The target is the AraC effector-binding domain-containing protein from Anaerotignum.

Target sequence: MAFWLEMKTEYWDALPVQYLRRTGAYGKENAALMAEMKNRITKKGLWQEDTTIWAVPWDNPQITPPHLCRYDICTQGLLDLPTQTLPGEKYLVFTLPHTTEALAQAWAGCFNAATAQGYAIDFGRPIMERYVKKEVDKHHCDLCLPMI

Starting minibinder: GKLSPELMEMVRKALEKKLKELPDEQSKLKKILKDVYEDLVRKNDEAGEDDEEKLKLQAWILLMAILFMAYPPWQ

Predicted complex (target, then binder):
Amino acid sequence: MAFWLEMKTEYWDALPVQYLRRTGAYGKENAALMAEMKNRITKKGLWQEDTTIWAVPWDNPQITPPHLCRYDICTQGLLDLPTQTLPGEKYLVFTLPHTTEALAQAWAGCFNAATAQGYAIDFGRPIMERYVKKEVDKHHCDLCLPMI
Amino acid sequence: GKLSPELMEMVRKALEKKLKELPDEQSKLKKILKDVYEDLVRKNDEAGEDDEEKLKLQAWILLMAILFMAYPPWQ
């Protein structure tokens, strides 16, 4: 049974973004960072239908000590935050129901789904969650798997 | 090559803890995590010379699923 509503390839340009960062063991404490980003967008009156937030775990906790693991919540807009560029290139994008269960299933299953389709995963770029305001309003979100 | 026993134990312990935390109502999710873990173990047991990097990615993705699970999405 497929965990996704849609699976497609996308090619992204490099994405200049502003971001908030938490450094520390990945887990439930990362959720507060998303709440803070949404609050900043609200306070600045910047919500639009195409407003997009990317959640980016940069590090592999198997290799990187937990206290050094970086988790970024990124968006495009004038928030007076540090800037960085998210890597572009080819992504396999899974559209999901916007639920805790669907995101968990997608994280757990995306490796096998990609390899079963013959895709080559790019180990040098992060897996990202993508939240587009109008899609979230329809109860959808995305998991984006980098491909070679 | 094969993943180290220490890395495999890290993943196993994280999974065991998560399975105890998840409510009985999420049995489908528990099964998915168990199945993905068992697949990782099988592939690691069968690993040839060129498999270590793929196994590291698979283990990383499973560990991420375990660590991020049960967070409310967005809201």
């Amino acid at each position: 049974m497929a965990f996704w509503l849609e699976m497609k390839t996308e090619y992204w340009d490099a994405l200049p973004v502003q971001y908030l960062r938490r450094t520390g063991a990945y887990g439930k404490e990362n959720a507060a960072l998303m709440a803070e980003m949404k609050n900043r967008i609200t306070k600045k009156g910047l919500w639009q239908e195409d407003t997009t937030i990317w959640a980016v775990p940069w590090d592999n906790p198997q290799i990187t000590p937990p206290h050094l693991c970086r988790y970024d919540i990124c968006t495009q807009g004038l928030l007076d935050l540090p800037t960085q560029t998210l890597p572009g290139e080819k992504y396999l994008v899974f559209t999901l129901p916007h639920t805790t269960e669907a995101l968990a299933q997608a994280w757990a299953g995306c490796f096998n789904a990609a390899t079963a389709q013959g895709y080559a995963i790019d180990f040098g770029r992060p897996i990202m969650e993508r939240y587009v305001k109008k899609e979230v309003d329809k109860h959808h979100c995305d998991l984006c798997l980098p491909m070679i | 090559g094969k993943l180290s026993p220490e890395l495999m134990e890290m993943v196993r312990k994280a999974l065991e803890k998560k399975l105890k935390e998840l409510p009985d109502e999420q049995s489908k999710l528990k099964k998915i995590l168990k199945d993905v873990y068992e697949d990782l173990v099988r592939k690691n047991d069968e690993a040839g010379e060129d498999d270590e990097e793929k196994l590291k990615l698979q283990a990383w993705i499973l560990l991420m699923a375990i660590l991020f699970m049960a967070y409310p999405p967005w809201q």

All structures and binding outcomes here are computed, and none is measured.

## Variant 1: A70->L

The starting minibinder is the first template. Its loop residue A70 grazes target T100. Is A70->L bad news for binding?

Prediction: Yes, binding suffers. The variant cannot be placed on the target with confidence, so there are no new contacts to explain the decline. The template keeps A70.

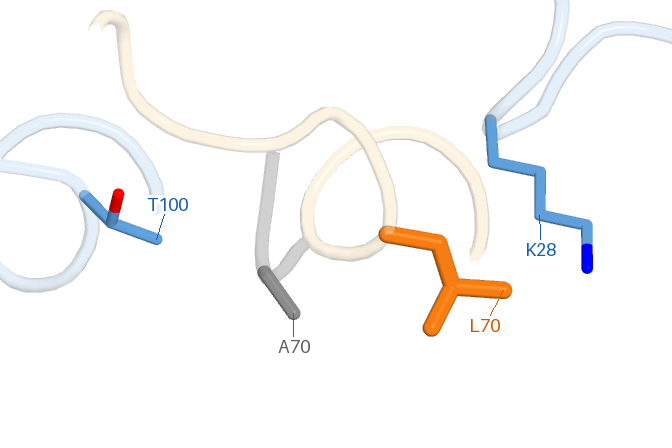
A70->L laid onto the template's pose near target K28 and T100, with the old side chain gray, the new one orange and target residues blue. Throughout, dashed lines are the polar contacts of just the one model drawn; the text goes by what most predictions agree on, which may be fewer bonds.

## Variant 2: P73->H

Binder loop residue P73 lightly brushes target Y131. How would you summarise the effect of P73->H?

Prediction: Essentially unaltered binding. H73 rests against target A31 and M34 and makes a backbone hydrogen bond to K38. Among other shifts, binder Y71 trades target K28 for T100. The added contacts may only offset the loss of proline's rigidity, and P73 stays.

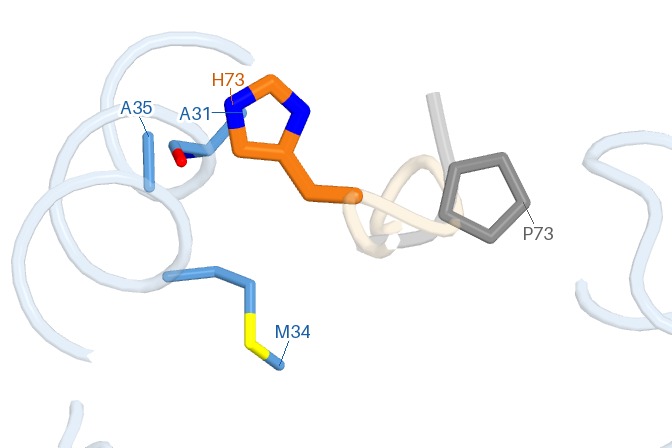
P73->H near target A31, M34 and A35, with the old binder laid onto the new pose.

## Variant 3: L67->M

In binder helix 3, L67 lies against target Y26 and P61. What effect does L67->M have on binding?

Prediction: Negligible. Methionine meets the same residues, which suggests that either hydrophobic side chain can cover these rings. The template keeps L67.

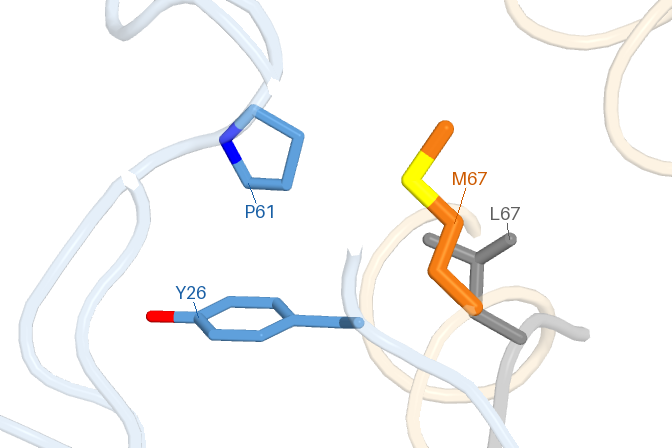
L67->M beside target Y26 and P61.

## Variant 4: L57->Q

L57, also in binder helix 3, contacts target F111 and F123. Will the target be bound less tightly after L57->Q?

Prediction: No, far more tightly. Q57 keeps both phenylalanine partners, while the backbone hydrogen bond of binder W74 moves from target K38 to H98. Glutamine can lay its methylene groups against a ring and leave its amide in water, but the contacts do not explain so large a gain. Q57 enters the template.

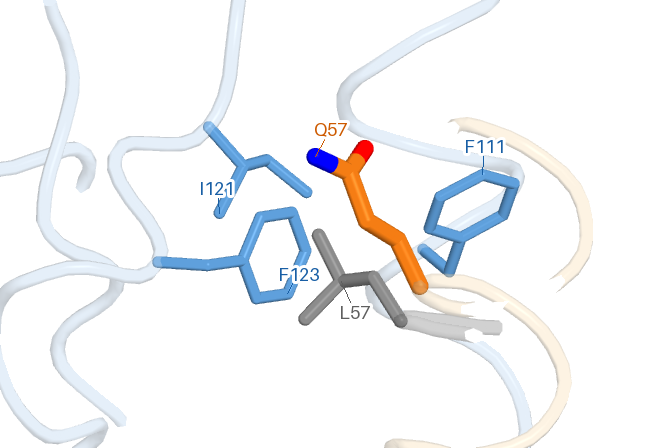
L57->Q with target F111, I121 and F123.

## Variant 5: L7->Q and L33->R

L7 in binder helix 1 rests on target Q62, while L33 in helix 2 has no lasting contact with the target. What happens when the binder carries L7->Q and L33->R?

Prediction: Binding probably deteriorates sharply. No reliable bound arrangement emerges. Replacing leucines with polar or charged residues may disturb the packing between the binder's helices, though neither mutation can be blamed alone. Both leucines stay.

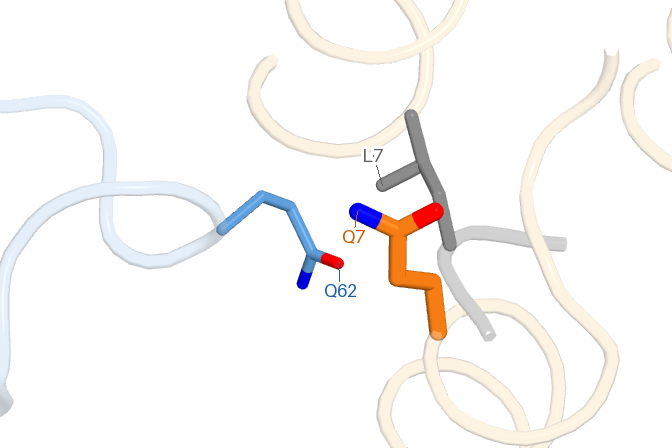
L7->Q beside target Q62.

## Variant 6: W74->Y

Binder loop residue W74 nestles among target K38, W47, I53, H98, Y131 and V136, with a backbone hydrogen bond to H98. Is W74->Y bad news for binding?

Prediction: Yes, binding suffers badly. Of those partners Y74 retains only V136, although binder P73 now leans on target K38. The smaller, more polar phenol ring probably cannot fill this pocket as the indole does. W74 stays.

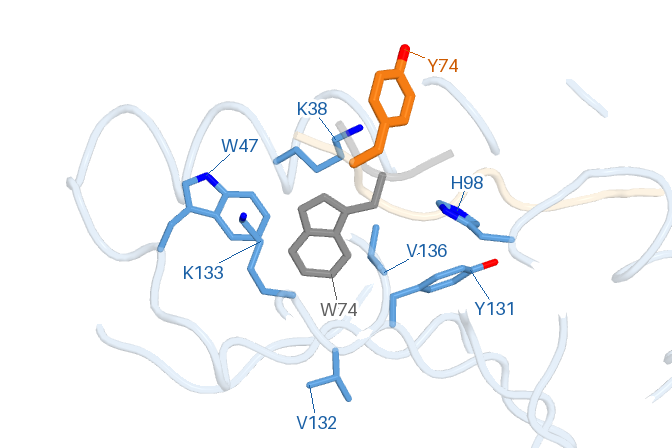
W74->Y among target K38, W47, H98, Y131 and V136.

## Variant 7: I61->V and A65->D

In binder helix 3, I61 touches target F111, F123 and I127, and A65 touches target W107 and A108. How would you summarise the effect of I61->V with A65->D?

Prediction: Reduced binding. V61 meets target W107 and F111, and D65 meets target A104 and W107. Binder K43 also loses its hydrogen bond to target N112. Burying a charged aspartate against a nonpolar surface is a plausible cost, but this variant does not separate the mutations. Neither is kept.

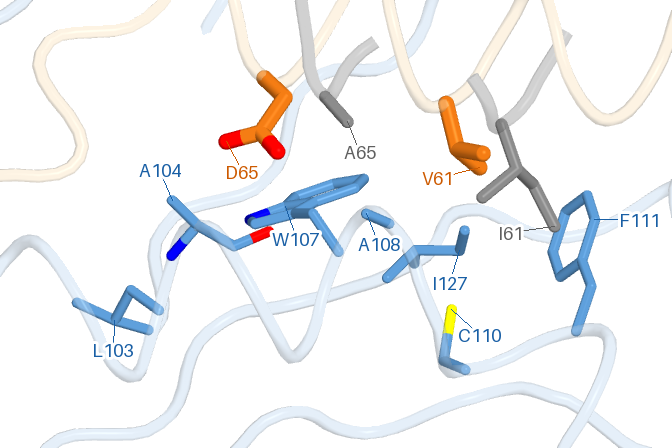
I61->V and A65->D with target A104, W107, A108, F111 and I127.

## Variant 8: F68->I and Y71->R

F68 in binder helix 3 sits against target Y26, Y71 and W107. The binder's own Y71, in the loop, has no stable target partner in this template. What follows from F68->I with Y71->R?

Prediction: Decline. I68 keeps those neighbours and adds target P57, while R71 only skims target T100 and Y131. Binder W74 loses its backbone hydrogen bond to target H98. The aromatic cluster may prefer a flat ring at position 68, though the arginine could equally be responsible. The template is unchanged.

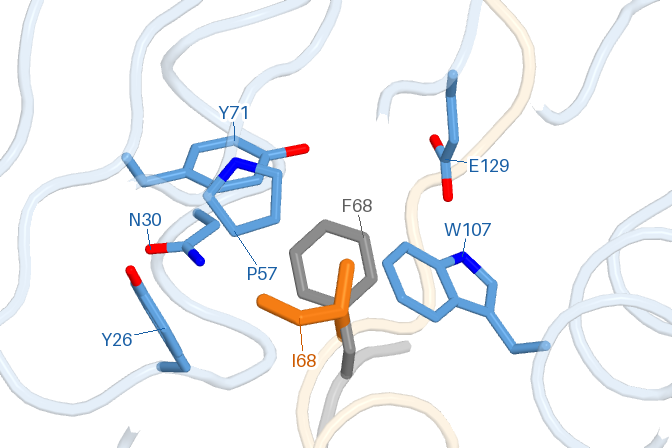
F68->I among target Y26, P57, Y71 and W107.

## Variant 9: K56->G

K56 in binder helix 3 makes a backbone hydrogen bond to target Q62. Will the target be bound less tightly after K56->G?

Prediction: Yes, far less tightly. G56 hardly reaches Q62, which now forms a backbone hydrogen bond with binder W60, and the bond between binder K43 and target N112 disappears. Glycine's flexibility may loosen this stretch of helix and shift the backbone. K56 stays.

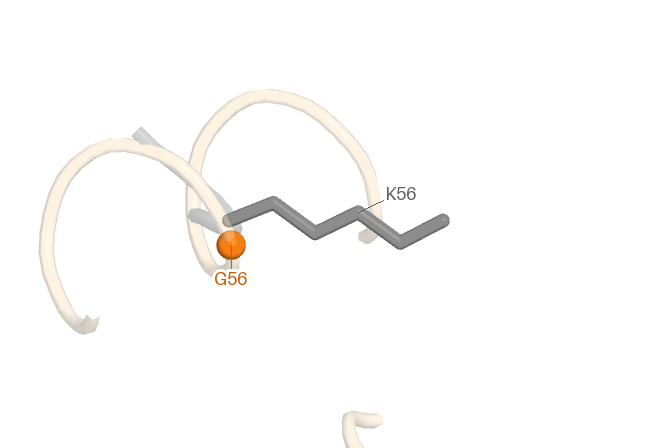
K56->G, with no target residue close enough to be drawn.

## Variant 10: M69->A and A70->G

In the template's loop, M69 has no persistent target contact and A70 grazes target T100. What happens when the binder carries M69->A and A70->G?

Prediction: Binding probably improves. A69 just brushes target A104, and G70 remains in light contact with T100, so the contacts explain little. Smaller residues may let the chain turn out of helix 3 more easily, but the gain belongs to the pair. Both mutations enter the template.

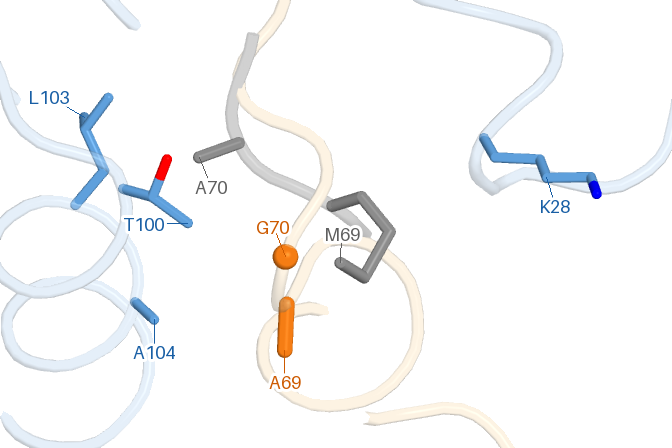
M69->A and A70->G near target K28, T100, L103 and A104.

## Variant 11: I61->G

I61 in binder helix 3 lies against target F111, F123 and I127. Is I61->G bad news for binding?

Prediction: No, good news: binding strengthens. G61 makes only glancing contact with target W107, A108 and F111. In binder helix 2, L29 moves from target A104 to T100 and E101, and I32 also reaches E101, while binder K43 and Q58 lose their contacts with target N112 and F111. Removing the side chain may let the helices settle differently on the target, outweighing glycine's usual cost in a helix. G61 enters the template.

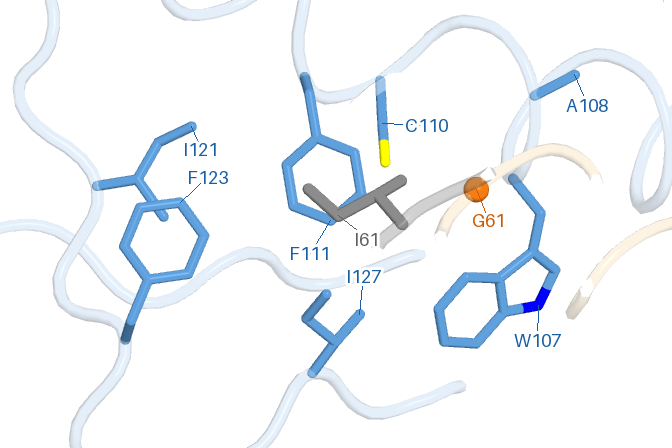
I61->G with target W107, A108, F111, F123 and I127.

## Variant 12: G70->Y

Binder loop residue G70 now makes a backbone hydrogen bond to target T100. How would you summarise the effect of G70->Y?

Prediction: Binding is about the same. Y70 preserves that bond and lies along target G27, K28 and A31. Target K28 gains a salt bridge with binder E21 but loses contact with binder Y71. There appears to be room for a ring here, with no net benefit, so G70 stays.

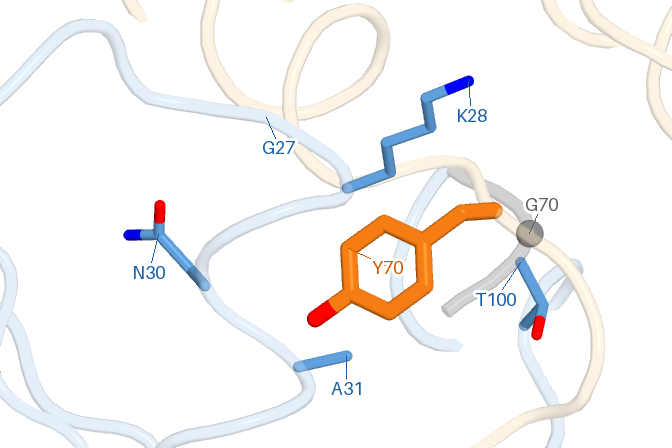
G70->Y beside target G27, K28, A31 and T100.

## Variant 13: Q57->W

Q57 in binder helix 3 contacts target F111 and F123. What effect does Q57->W have on binding?

Prediction: Negligible. W57 keeps both partners and extends to target T115 and I121. Since tryptophan matches glutamine here, while leucine does much worse in an earlier template, neither polarity nor size alone seems to explain this position. Q57 stays.

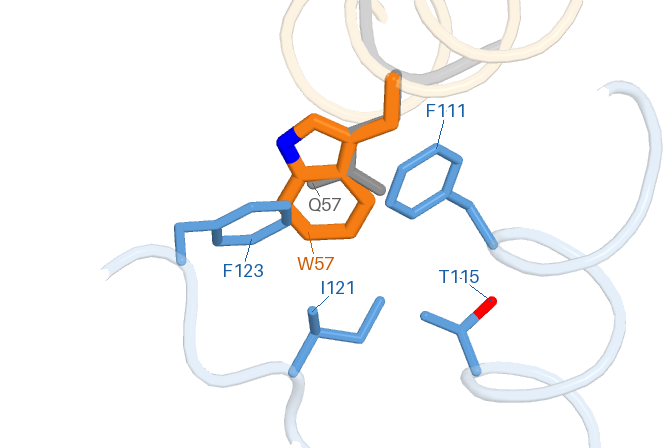
Q57->W with target F111, T115, I121 and F123.

## Variant 14: W60->Y

W60 in binder helix 3 spans target N60, Q62, F111, F123 and I127. Will the target be bound less tightly after W60->Y?

Prediction: No, about equally tightly. Y60 exchanges target Q62 for P61 and holds the rest, while binder Q75 loses its backbone hydrogen bond to target K38. The smaller aromatic ring seems sufficient for this surface. The template keeps W60.

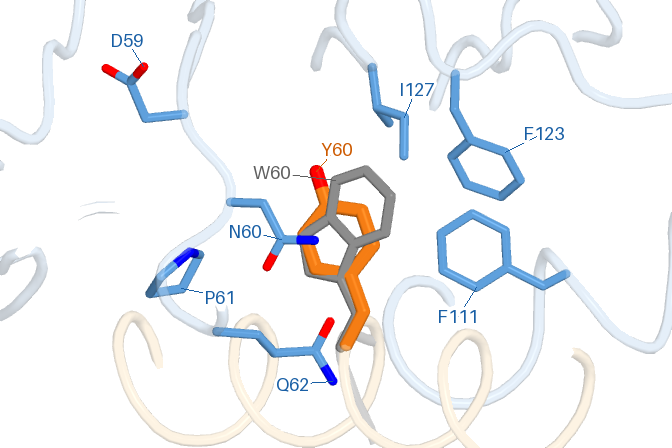
W60->Y among target N60, P61, Q62, F111, F123 and I127.

## Variant 15: E21->D

E21 in binder helix 1 only just reaches target K28. What happens when the binder carries E21->D?

Prediction: Binding probably stays level. The shorter aspartate has no consistent target partner, and the bond from binder Q75 to target K38 is again absent. Both contacts appear to contribute little. E21 stays.

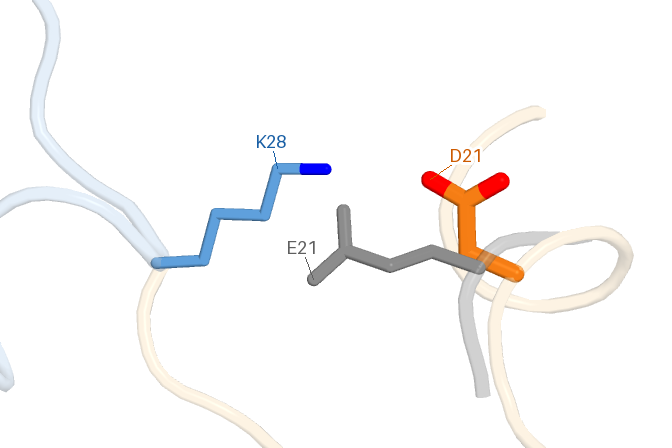
E21->D near target K28.

## Variant 16: E21->K and W60->Y

Binder E21 skims target K28, and binder W60 covers target N60, Q62, F111, F123 and I127. Is E21->K together with W60->Y bad news for binding?

Prediction: No, it is neutral news. K21 makes no sustained target contact, and Y60 has the same partners as it does alone. Tolerance of a charge reversal suggests that position 21 is peripheral. Neither mutation is kept.

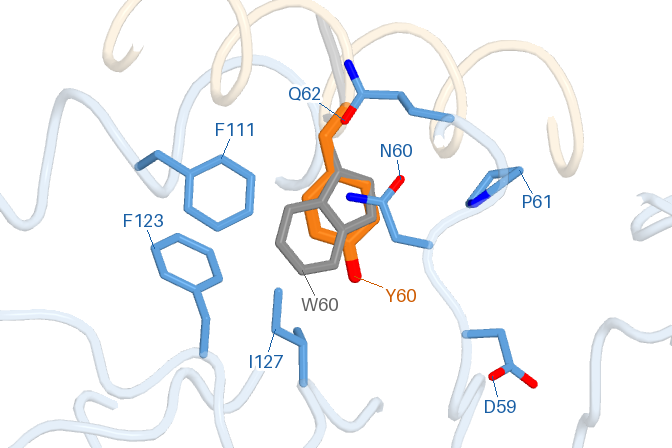
W60->Y with target N60, P61, Q62, F111, F123 and I127.

## The final template

Variant 11 ranks best, with predicted binding far better than that of the starting minibinder. It carries L57->Q, I61->G, M69->A and A70->G, and its interface is modelled with confidence.

Final sequence: GKLSPELMEMVRKALEKKLKELPDEQSKLKKILKDVYEDLVRKNDEAGEDDEEKLKQQAWGLLMAILFAGYPPWQ

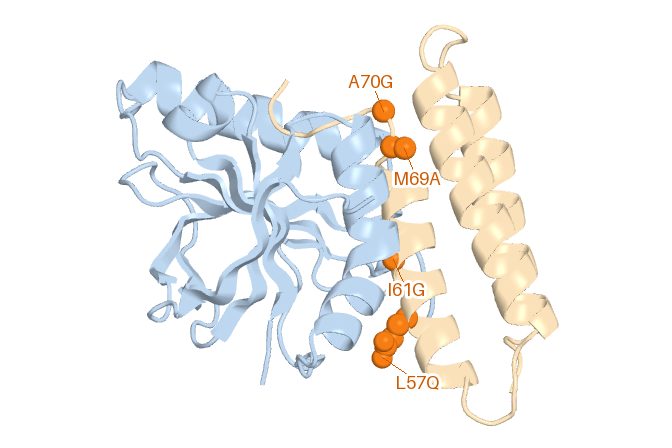
The whole final complex, with the target pale blue, the binder pale orange and the side chains that differ from the start as orange spheres.

## What this target wants from a binder

The predictions favor an interface carried by binder helix 3 and the loop after it, supported by L29, I32 and V36 of helix 2. In the loop, they favor tryptophan at 74, filling the pocket lined by target W47, I53, H98 and Y131. Along helix 3, the favored design presents hydrophobic L63, M64, L67 and F68 to the region around target Y26 and P61, with methionine also acceptable at 67. Facing target F111 and F123, glutamine or tryptophan serves at 57, and tryptophan or tyrosine at 60.

Near the target helix bearing A104, W107 and A108, the predictions favor small binder residues: glycine at 61, alanine retained at 65, and A69 paired with G70, although 70 also accepts tyrosine. Extra contacts at 57, 70 or 73 do not by themselves improve predicted binding.

The predictions argue against tyrosine at 74, glycine at 56, and leucine at 57 or 70. They also disfavor the pairs L7->Q with L33->R, I61->V with A65->D, and F68->I with Y71->R, without showing how the cost divides within each.